Side-chain requirements of a nanobody directed at an Acinetobacter AlpA family phage regulatory protein

The surface covered by the nanobody on this Acinetobacter AlpA family phage regulatory protein comprised a C-terminal helix, a neighbouring loop and part of the N-terminal segment. All structures and binding outcomes described here came from computation, and none was measured experimentally.

The target sequence was: MSESTKKWLLLKEIASYSAQPEKQHVYKSGLNKGKVKIIKARPAKSGLLPVSEKTIWSWIRAGKFPKPIPLSESIRVWRVEEINEWISKKEEGITHE

The starting nanobody sequence was: QVQLQESGGGSVQAGGSLKLSCAASGRTSSINTMGWFRQAPGQDREFVATINRDGITDYADSVKGRFTISRDNAKNTGYLQMNSLKPEDTAVYYCAASALFRTTLLQLFRYWGQGTQVTVSS

In silico complex, binder last:
């Protein structure tokens, strides 16, 4: 199987994450007040774009990034061609704004 | 538009070394990822190594420990140092560039050089 035939990308393949150390969260209000939640450390991951998943969703809501294709209730993907088209428009926008 | 020009190809005996260079010109501000792909006769073009502006590198398993990719952002030039060369490294090597932050997928590289031949004899 060839990587040249890859058709689909997941959000986790597009977005990037900074490394995050382990943290403790102490709830300050509500039924959980005073309880401690351990937020696990995670390593950095670099995707196709240097932005978070949150940023990509904000771009989608603003019409600045293509909407995902829902393959199922839990699986959303992008076509590789859509990402190529989006990048091409950004490169042209630099010269044609 | 971006133009890429490879240099440094040639013939060596197995165990030898070569250093490839790729000079980018034109709208080089749109380049983030630079990389090398190779194609042997009768084979598909395959990923070798990539490096982005931040220095993040990726290598194909077949070249890890033997090849080192680097770049000089001020000169818009990428380099591939190839050590411990084997006959199976024989191929045309293509420089490629993408505006994407990090990718190893051939389909996502918009700009390509003409290729330079590397021949490793046993």
């Amino acid at each position: 199987m060839s990587e040249s035939t890859k058709k689909w990308l997941l959000l986790k393949e597009i977005a990037s994450y900074s490394a995050q150390p382990e943290k403790q969260h102490v709830y300050k209000s509500g039924l959980n007040k005073g309880k401690v939640k351990i937020i696990k450390a995670r390593p950095a991951k670099s995707g196709l774009l240097p932005v978070s998943e949150k940023t990509i969703w904000s771009w989608i809501r603003a019409g600045k990034f293509p909407k995902p294709i829902p393959l199922s209730e839990s699986i959303r993907v992008w076509r590789v061609e859509e990402i190529n088209e989006w990048i091409s428009k950004k490169e042209e926008g630099i010269t044609h704004e | 538009q971006v133009q890429l020009q490879e240099s440094g190809g040639g013939s060596v005996q197995a165990g030898g070394s070569l250093k490839l260079s790729c000079a980018a010109s034109g709208r080089t501000s749109s380049i983030n990822t630079m990389g090398w792909f190779r194609q042997a006769p009768g084979q598909d073009r395959e990923f070798v190594a990539t490096i982005n502006r931040d220095g993040i590198t990726d290598y194909a398993d077949s070249v890890k420990g033997r090849f080192t990719i680097s770049r000089d952002n001020a000169k818009n030039t990428g380099y591939l140092q190839m050590n411990s060369l084997k006959p199976e490294d024989t191929a045309v090597y293509y420089c490629a560039a993408s505006a994407l932050f990090r990718t190893t997928l051939l389909q996502l590289f918009r700009y390509w050089g003409q290729g330079t031949q590397v021949t490793v004899s046993s």

Numbering was sequential along each chain and followed no antibody convention. Initially, the nanobody's CDR3 lay across the target helix (Val80 to Glu92), loop (Ser46 to Pro50) and N-terminal segment (Ser4 and Lys6), while Arg27 of CDR1 reached target Thr95. All substitutions were in the nanobody, and each mutant was compared with the baseline, the best design up to that point.

The p.Leu108Lys mutant was predicted to impair binding severely. Leu108, in CDR3, had rested against target Leu48, Val80 and Asn84, whereas the mutant could not be placed reliably. A charge was probably ill suited to this largely nonpolar patch.

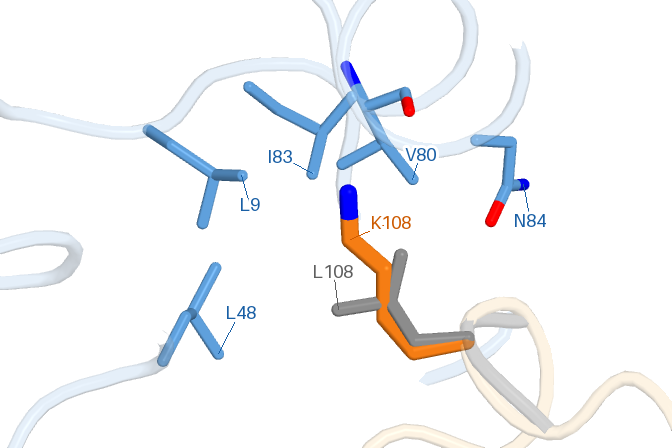
p.Leu108Lys overlaid on the earlier pose near target Leu48, Val80 and Asn84, with the old side chain gray, the new one orange and target residues blue. Here and below, any dashes link polar atoms that lie close in one sampled model; some don't hold up in repeat predictions, and the text doesn't count them.

The combination p.Arg27Tyr + p.Leu105Phe + p.Leu108Arg ranked far lower and yielded no credible complex. It replaced the residues touching target Thr95, Lys6 and the Leu48 patch, respectively. The charge at position 108 was a plausible cause, although it was not isolated.

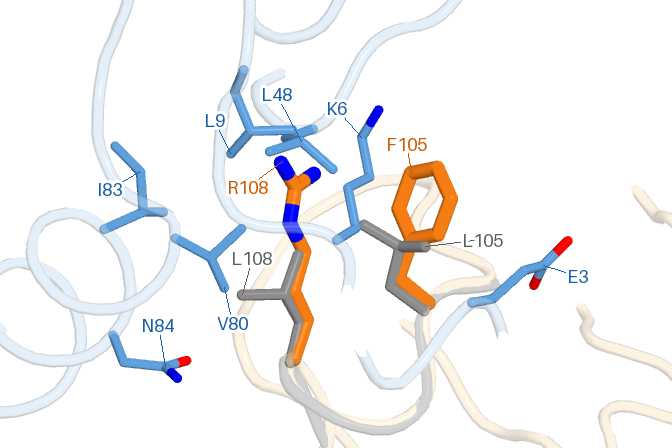
p.Leu108Arg and p.Leu105Phe overlaid on the earlier pose near target Lys6, Leu48 and Val80.

On its own, p.Leu108Asn was predicted to be highly damaging, again leaving the pose uncertain. Asparagine is neutral and close to leucine in size, which suggested that target Leu48 and Val80 called for hydrophobicity as well as an absence of charge.

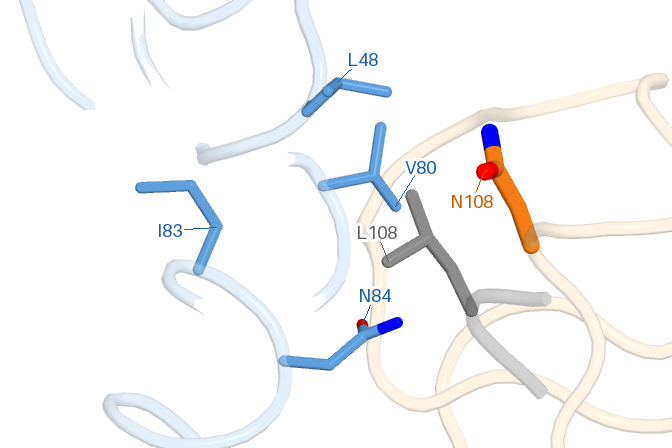
p.Leu108Asn beside target Leu48, Val80, Ile83 and Asn84.

For p.Phe101Leu + p.Arg102Tyr + p.Tyr111Phe, binding was predicted to weaken drastically, and no dependable pose emerged. Phe101 had covered target Ser46, Leu49 and Pro50, with a main-chain hydrogen bond to Leu48. Arg102 had touched target Ser46, and Tyr111 had hydrogen-bonded to Glu91. The effects of these CDR3 changes could not be separated.

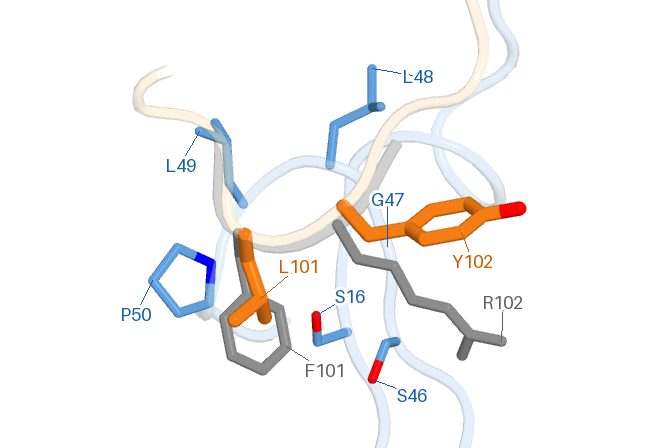
p.Phe101Leu and p.Arg102Tyr at the target loop from Ser46 to Pro50.

The p.Arg102Gln + p.Leu105Asp + p.Gln107Glu mutant ranked much lower, with its placement unresolved. Leu105 had packed against target Lys6, and Gln107 had bonded to the Ser4 backbone while touching Val80. The shift toward negative charge may have been unfavorable beside an acidic target helix.

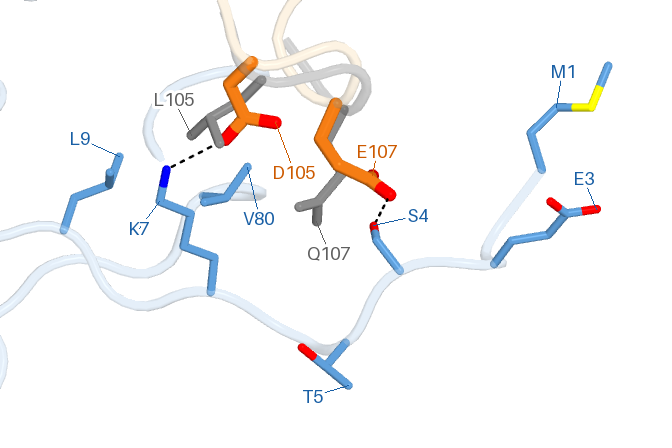
p.Gln107Glu and p.Leu105Asp near target Glu3, Ser4, Thr5 and Val80.

The p.Phe101Tyr substitution was predicted to improve binding and entered the baseline. Tyrosine kept the packing against target Ser46, Leu49 and Pro50 and the main-chain bond to Leu48. Its hydroxyl gained no evident partner, so these contacts did not explain the improvement.

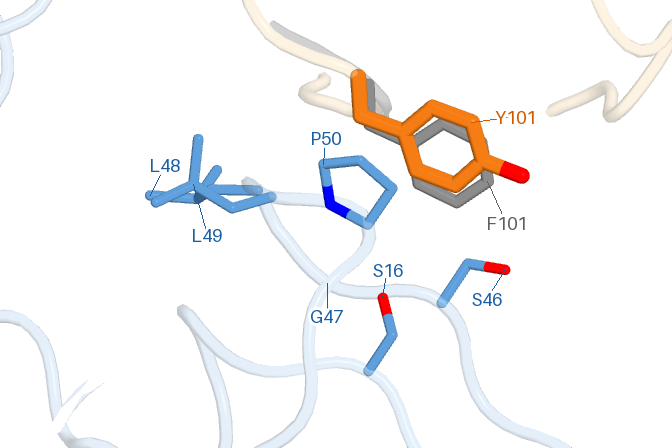
p.Phe101Tyr against target Ser46, Leu48, Leu49 and Pro50.

Introducing p.Gln107Leu was expected to hurt. In the updated baseline, Gln107 touched target Thr5 and Val80 and hydrogen-bonded to the Lys6 backbone. Leucine retained only a bond from its own backbone to target Asn84. Packing gained elsewhere, against target Leu49, Ile83 and Ser88, apparently did not compensate for losing the amide.

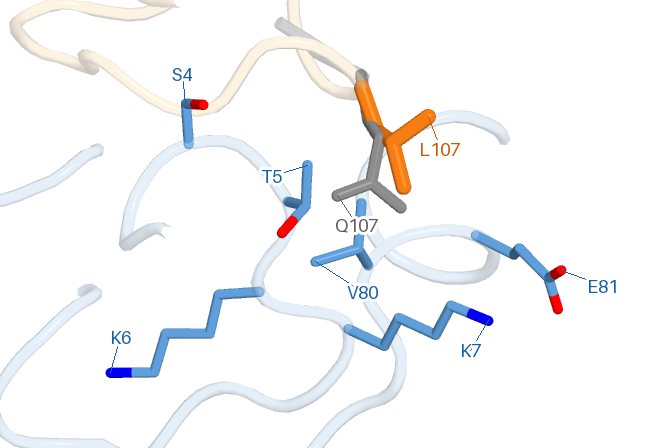
p.Gln107Leu near target Thr5, Lys6 and Val80.

With p.Arg27Lys + p.Leu105Tyr + p.Leu108His, the design ranked far lower and could not be positioned with confidence. Arg27 no longer had a stable partner, making the leucines against target Lys6, Leu48 and Val80 the likelier losses. The result was consistent with poor tolerance of polarity at position 108.

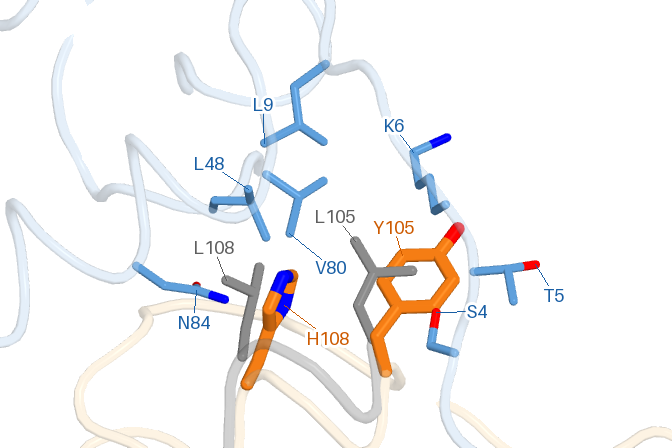
p.Leu108His and p.Leu105Tyr near target Lys6, Leu48 and Val80.

The p.Ala99Ser substitution was predicted to weaken binding. Ala99, in CDR3, had packed against target Ile87 and Glu91; serine hydrogen-bonded to Glu91 but lost Ile87. The nonpolar contact appeared to be worth more than the new bond.

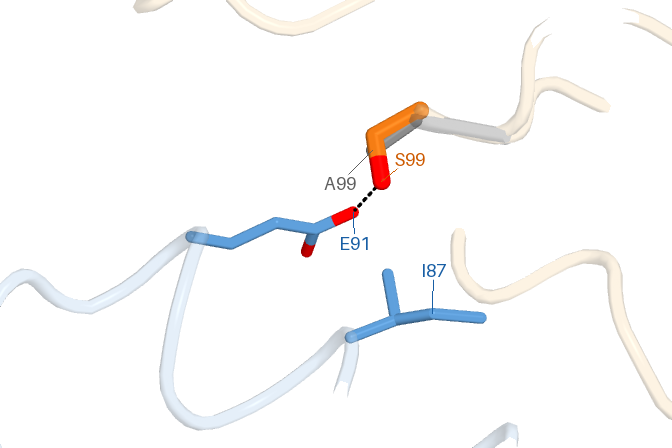
p.Ala99Ser beside target Ile87 and Glu91.

The p.Tyr111Thr mutant ranked lower. Threonine also carries a hydroxyl but was probably too short to reach target Glu91, and the hydrogen bond disappeared. This seemed to outweigh new packing by other residues against target Leu49 and Ser88.

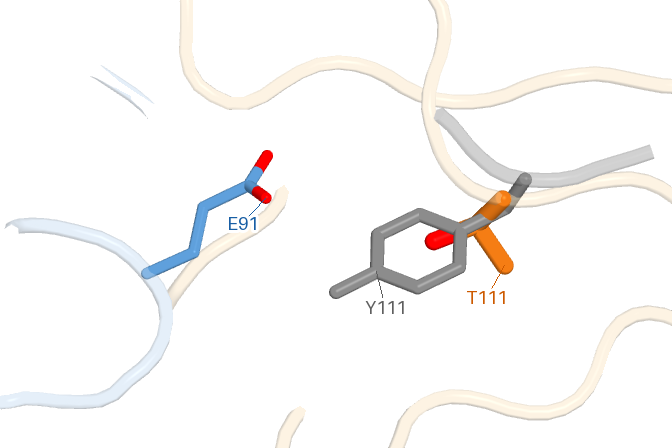
p.Tyr111Thr and target Glu91.

The p.Leu100Tyr substitution was predicted to strengthen binding and was carried forward. Tyrosine preserved this CDR3 position's packing against target Leu48, Ile83 and Ile87, adding hydrogen bonds to Asn84 and to the backbone of Ile83 and Asn84. A ring tipped with a hydroxyl appeared to suit this nonpolar site and its polar edge, even though Gln107 lost its bond to target Asn84 and Leu108 lost touch with Val80.

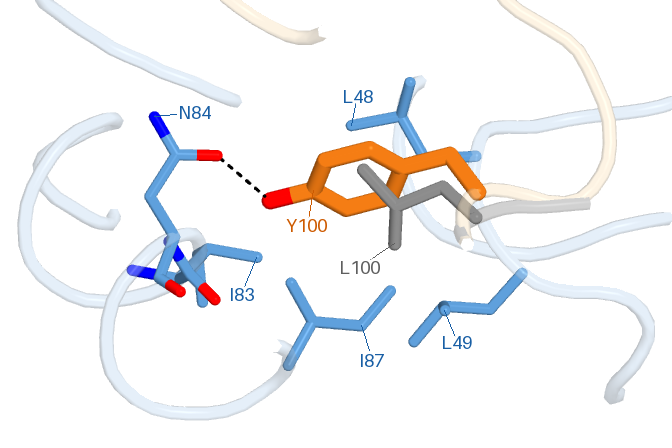
p.Leu100Tyr among target Leu48, Ile83, Asn84 and Ile87.

Next, p.Arg102His was predicted to be tolerated, with essentially no change, and was not adopted. Histidine still touched target Ser46 and gained a main-chain bond to Gly47, while nanobody Ser30 lost contact with target Glu91. Arginine itself thus seemed dispensable here.

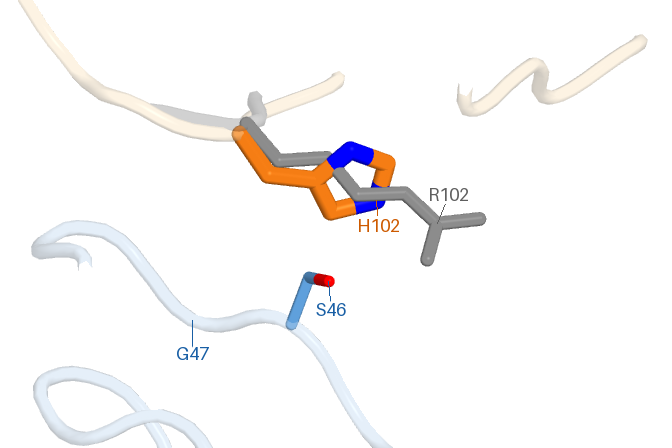
p.Arg102His beside target Ser46 and Gly47.

The p.Ser30Asn + p.Arg102His + p.Leu106Ala mutant was predicted to be advantageous and became the baseline. His102 again bonded to target Gly47, Asn30 in CDR1 touched Glu91 as serine had, and position 106 made no lasting contact before or after. Since histidine alone had been neutral, the other substitutions presumably contributed, but the contacts did not show how.

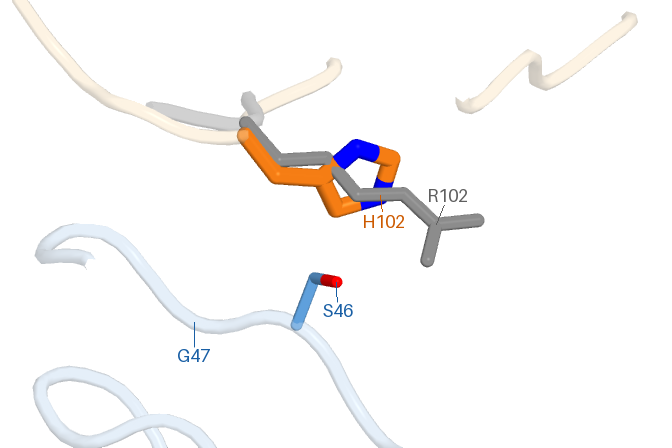
p.Arg102His, as part of the combined mutant, beside target Ser46 and Gly47.

The p.Tyr111Trp substitution was predicted to impair binding greatly, and no trustworthy pose remained. Tryptophan is bulkier and lacks the hydroxyl available to target Glu91. Taken with threonine, this suggested a need for tyrosine's particular reach and shape.

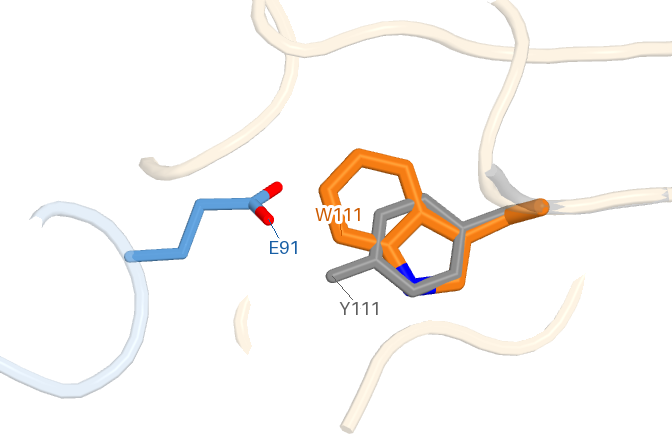
p.Tyr111Trp overlaid on the earlier pose near target Glu91.

The reversion p.Tyr101Phe ranked about level with the baseline, so tyrosine stayed. Contacts with target Ser46, Leu48, Leu49 and Pro50 were unchanged. The shared ring appeared sufficient in this background, despite the earlier preference for tyrosine.

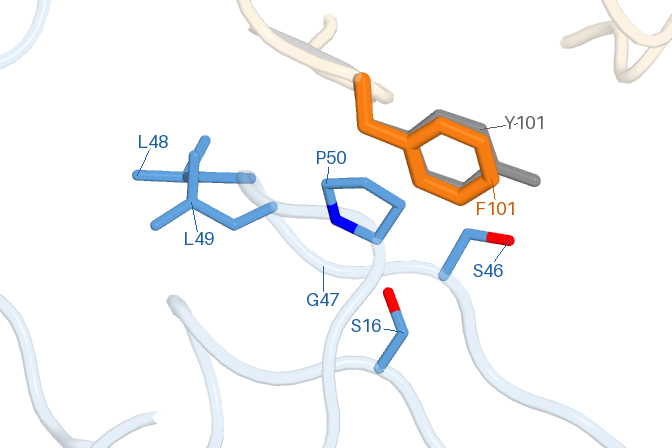
p.Tyr101Phe against target Ser46, Leu48, Leu49 and Pro50.

In CDR2, p.Ile56Thr was expected to hurt considerably. Ile56 had only grazed target Ser46, and threonine made no stable contact. Yet the pose shifted, Tyr100 lost a hydrogen bond to target Asn84, and Gln107 stopped packing against Lys6. Isoleucine may have supported the binding loops indirectly.

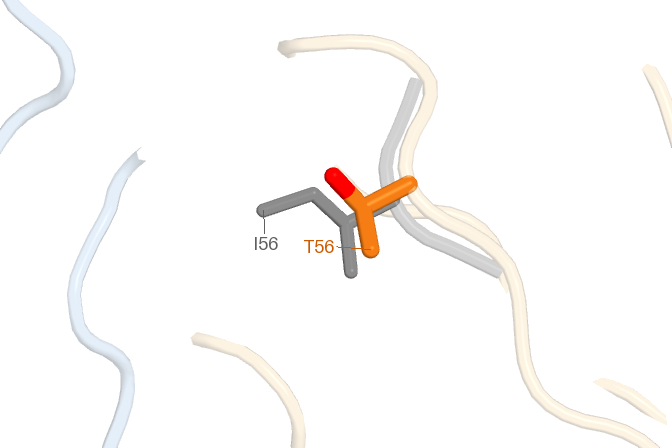
p.Ile56Thr with the earlier nanobody overlaid on the new pose and no target residue near enough to draw.

The p.Tyr101Ser + p.Arg110Gln + p.Tyr111Arg mutant ranked far lower and gave no convincing arrangement. It removed the ring on the target loop, the tyrosine bonded to target Glu91, and the arginine that bonded to Ser88 and formed salt bridges with Glu91 and Glu92. Any of these losses could have contributed.

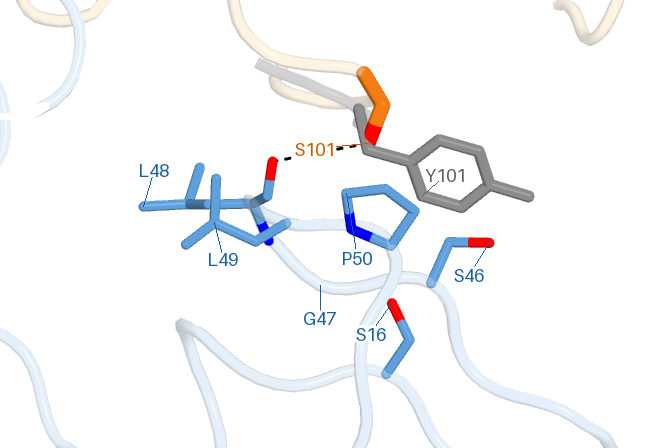
p.Tyr101Ser at the target loop from Ser46 to Pro50.

Together, p.Arg27Tyr + p.Asn30Pro + p.Tyr100Val were predicted to weaken binding. Valine kept target Leu48 and Ile87 but lost Ile83 and tyrosine's hydrogen bonds. Tyr27 made no stable contact, and Pro30 only brushed target Glu91 and Ile94. Although Gln107 and Leu108 regained target Val80, Arg110 and Tyr111 lost their bonds to Glu91. The smaller residue at position 100 was a plausible but unproven cause.

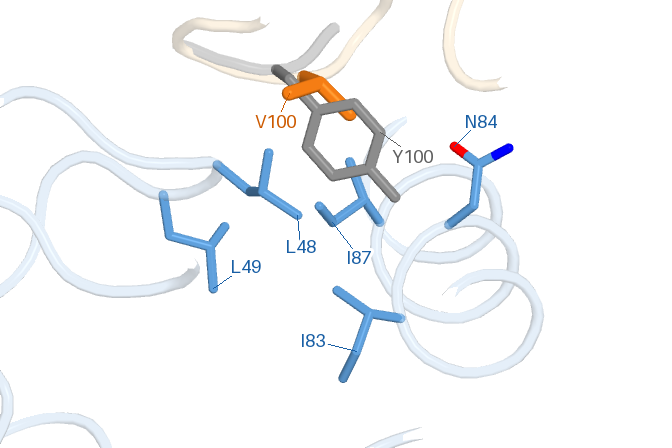
p.Tyr100Val among target Leu48, Ile83, Asn84 and Ile87.

The p.Gln107Asn mutant ranked lower. Asparagine kept the hydrogen bond to the backbone of target Lys6 but no longer packed against that residue, suggesting that glutamine's length mattered alongside its amide.

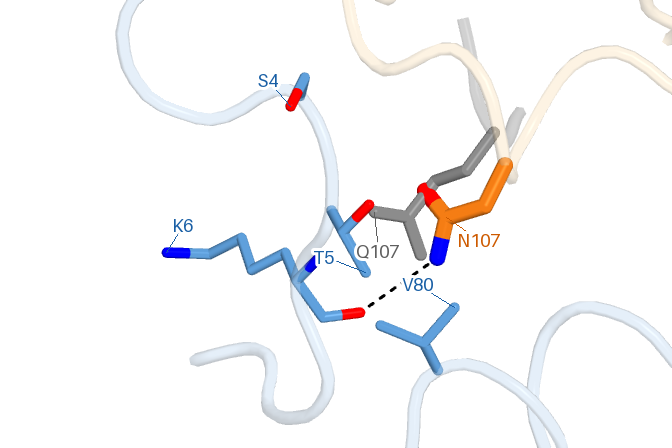
p.Gln107Asn near target Ser4, Thr5, Lys6 and Val80.

The best design overall was therefore p.Ser30Asn + p.Leu100Tyr + p.Phe101Tyr + p.Arg102His + p.Leu106Ala. It ranked far higher than the starting nanobody, although its predicted interface was only moderately confident.

Its sequence was: QVQLQESGGGSVQAGGSLKLSCAASGRTSNINTMGWFRQAPGQDREFVATINRDGITDYADSVKGRFTISRDNAKNTGYLQMNSLKPEDTAVYYCAASAYYHTTLAQLFRYWGQGTQVTVSS

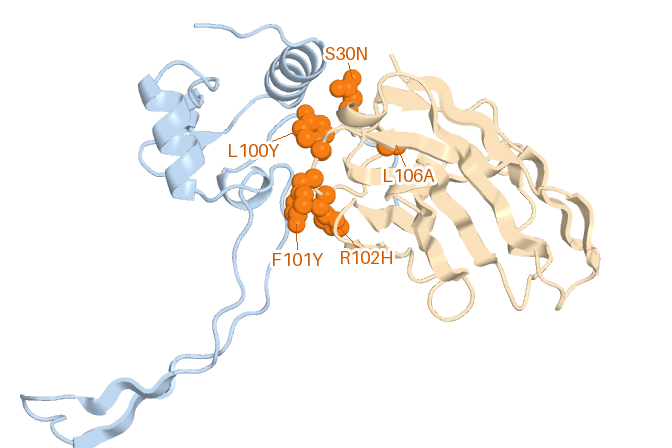
The whole final complex, with the target pale blue, the nanobody pale orange and side chains differing from the start shown as orange spheres.

Against this target, the predictions favored a CDR3 with a nonpolar core and well-placed polar groups around it. They preferred tyrosine at position 100 against target Leu48, Ile83, Asn84 and Ile87, with a small nonpolar Ala99 on Ile87 and a hydrophobic Leu108 on Leu48. At the target loop, either aromatic ring served at position 101, and either arginine or histidine at 102. Gln107 supplied a long amide for target Lys6, while Tyr111 and Arg110 met the acidic end of the helix, although Arg110 was never varied alone. The predictions disfavored polar or charged residues at 108, serine at 99, a shorter or nonpolar residue at 107, threonine or tryptophan at 111, and threonine in place of the seemingly peripheral Ile56.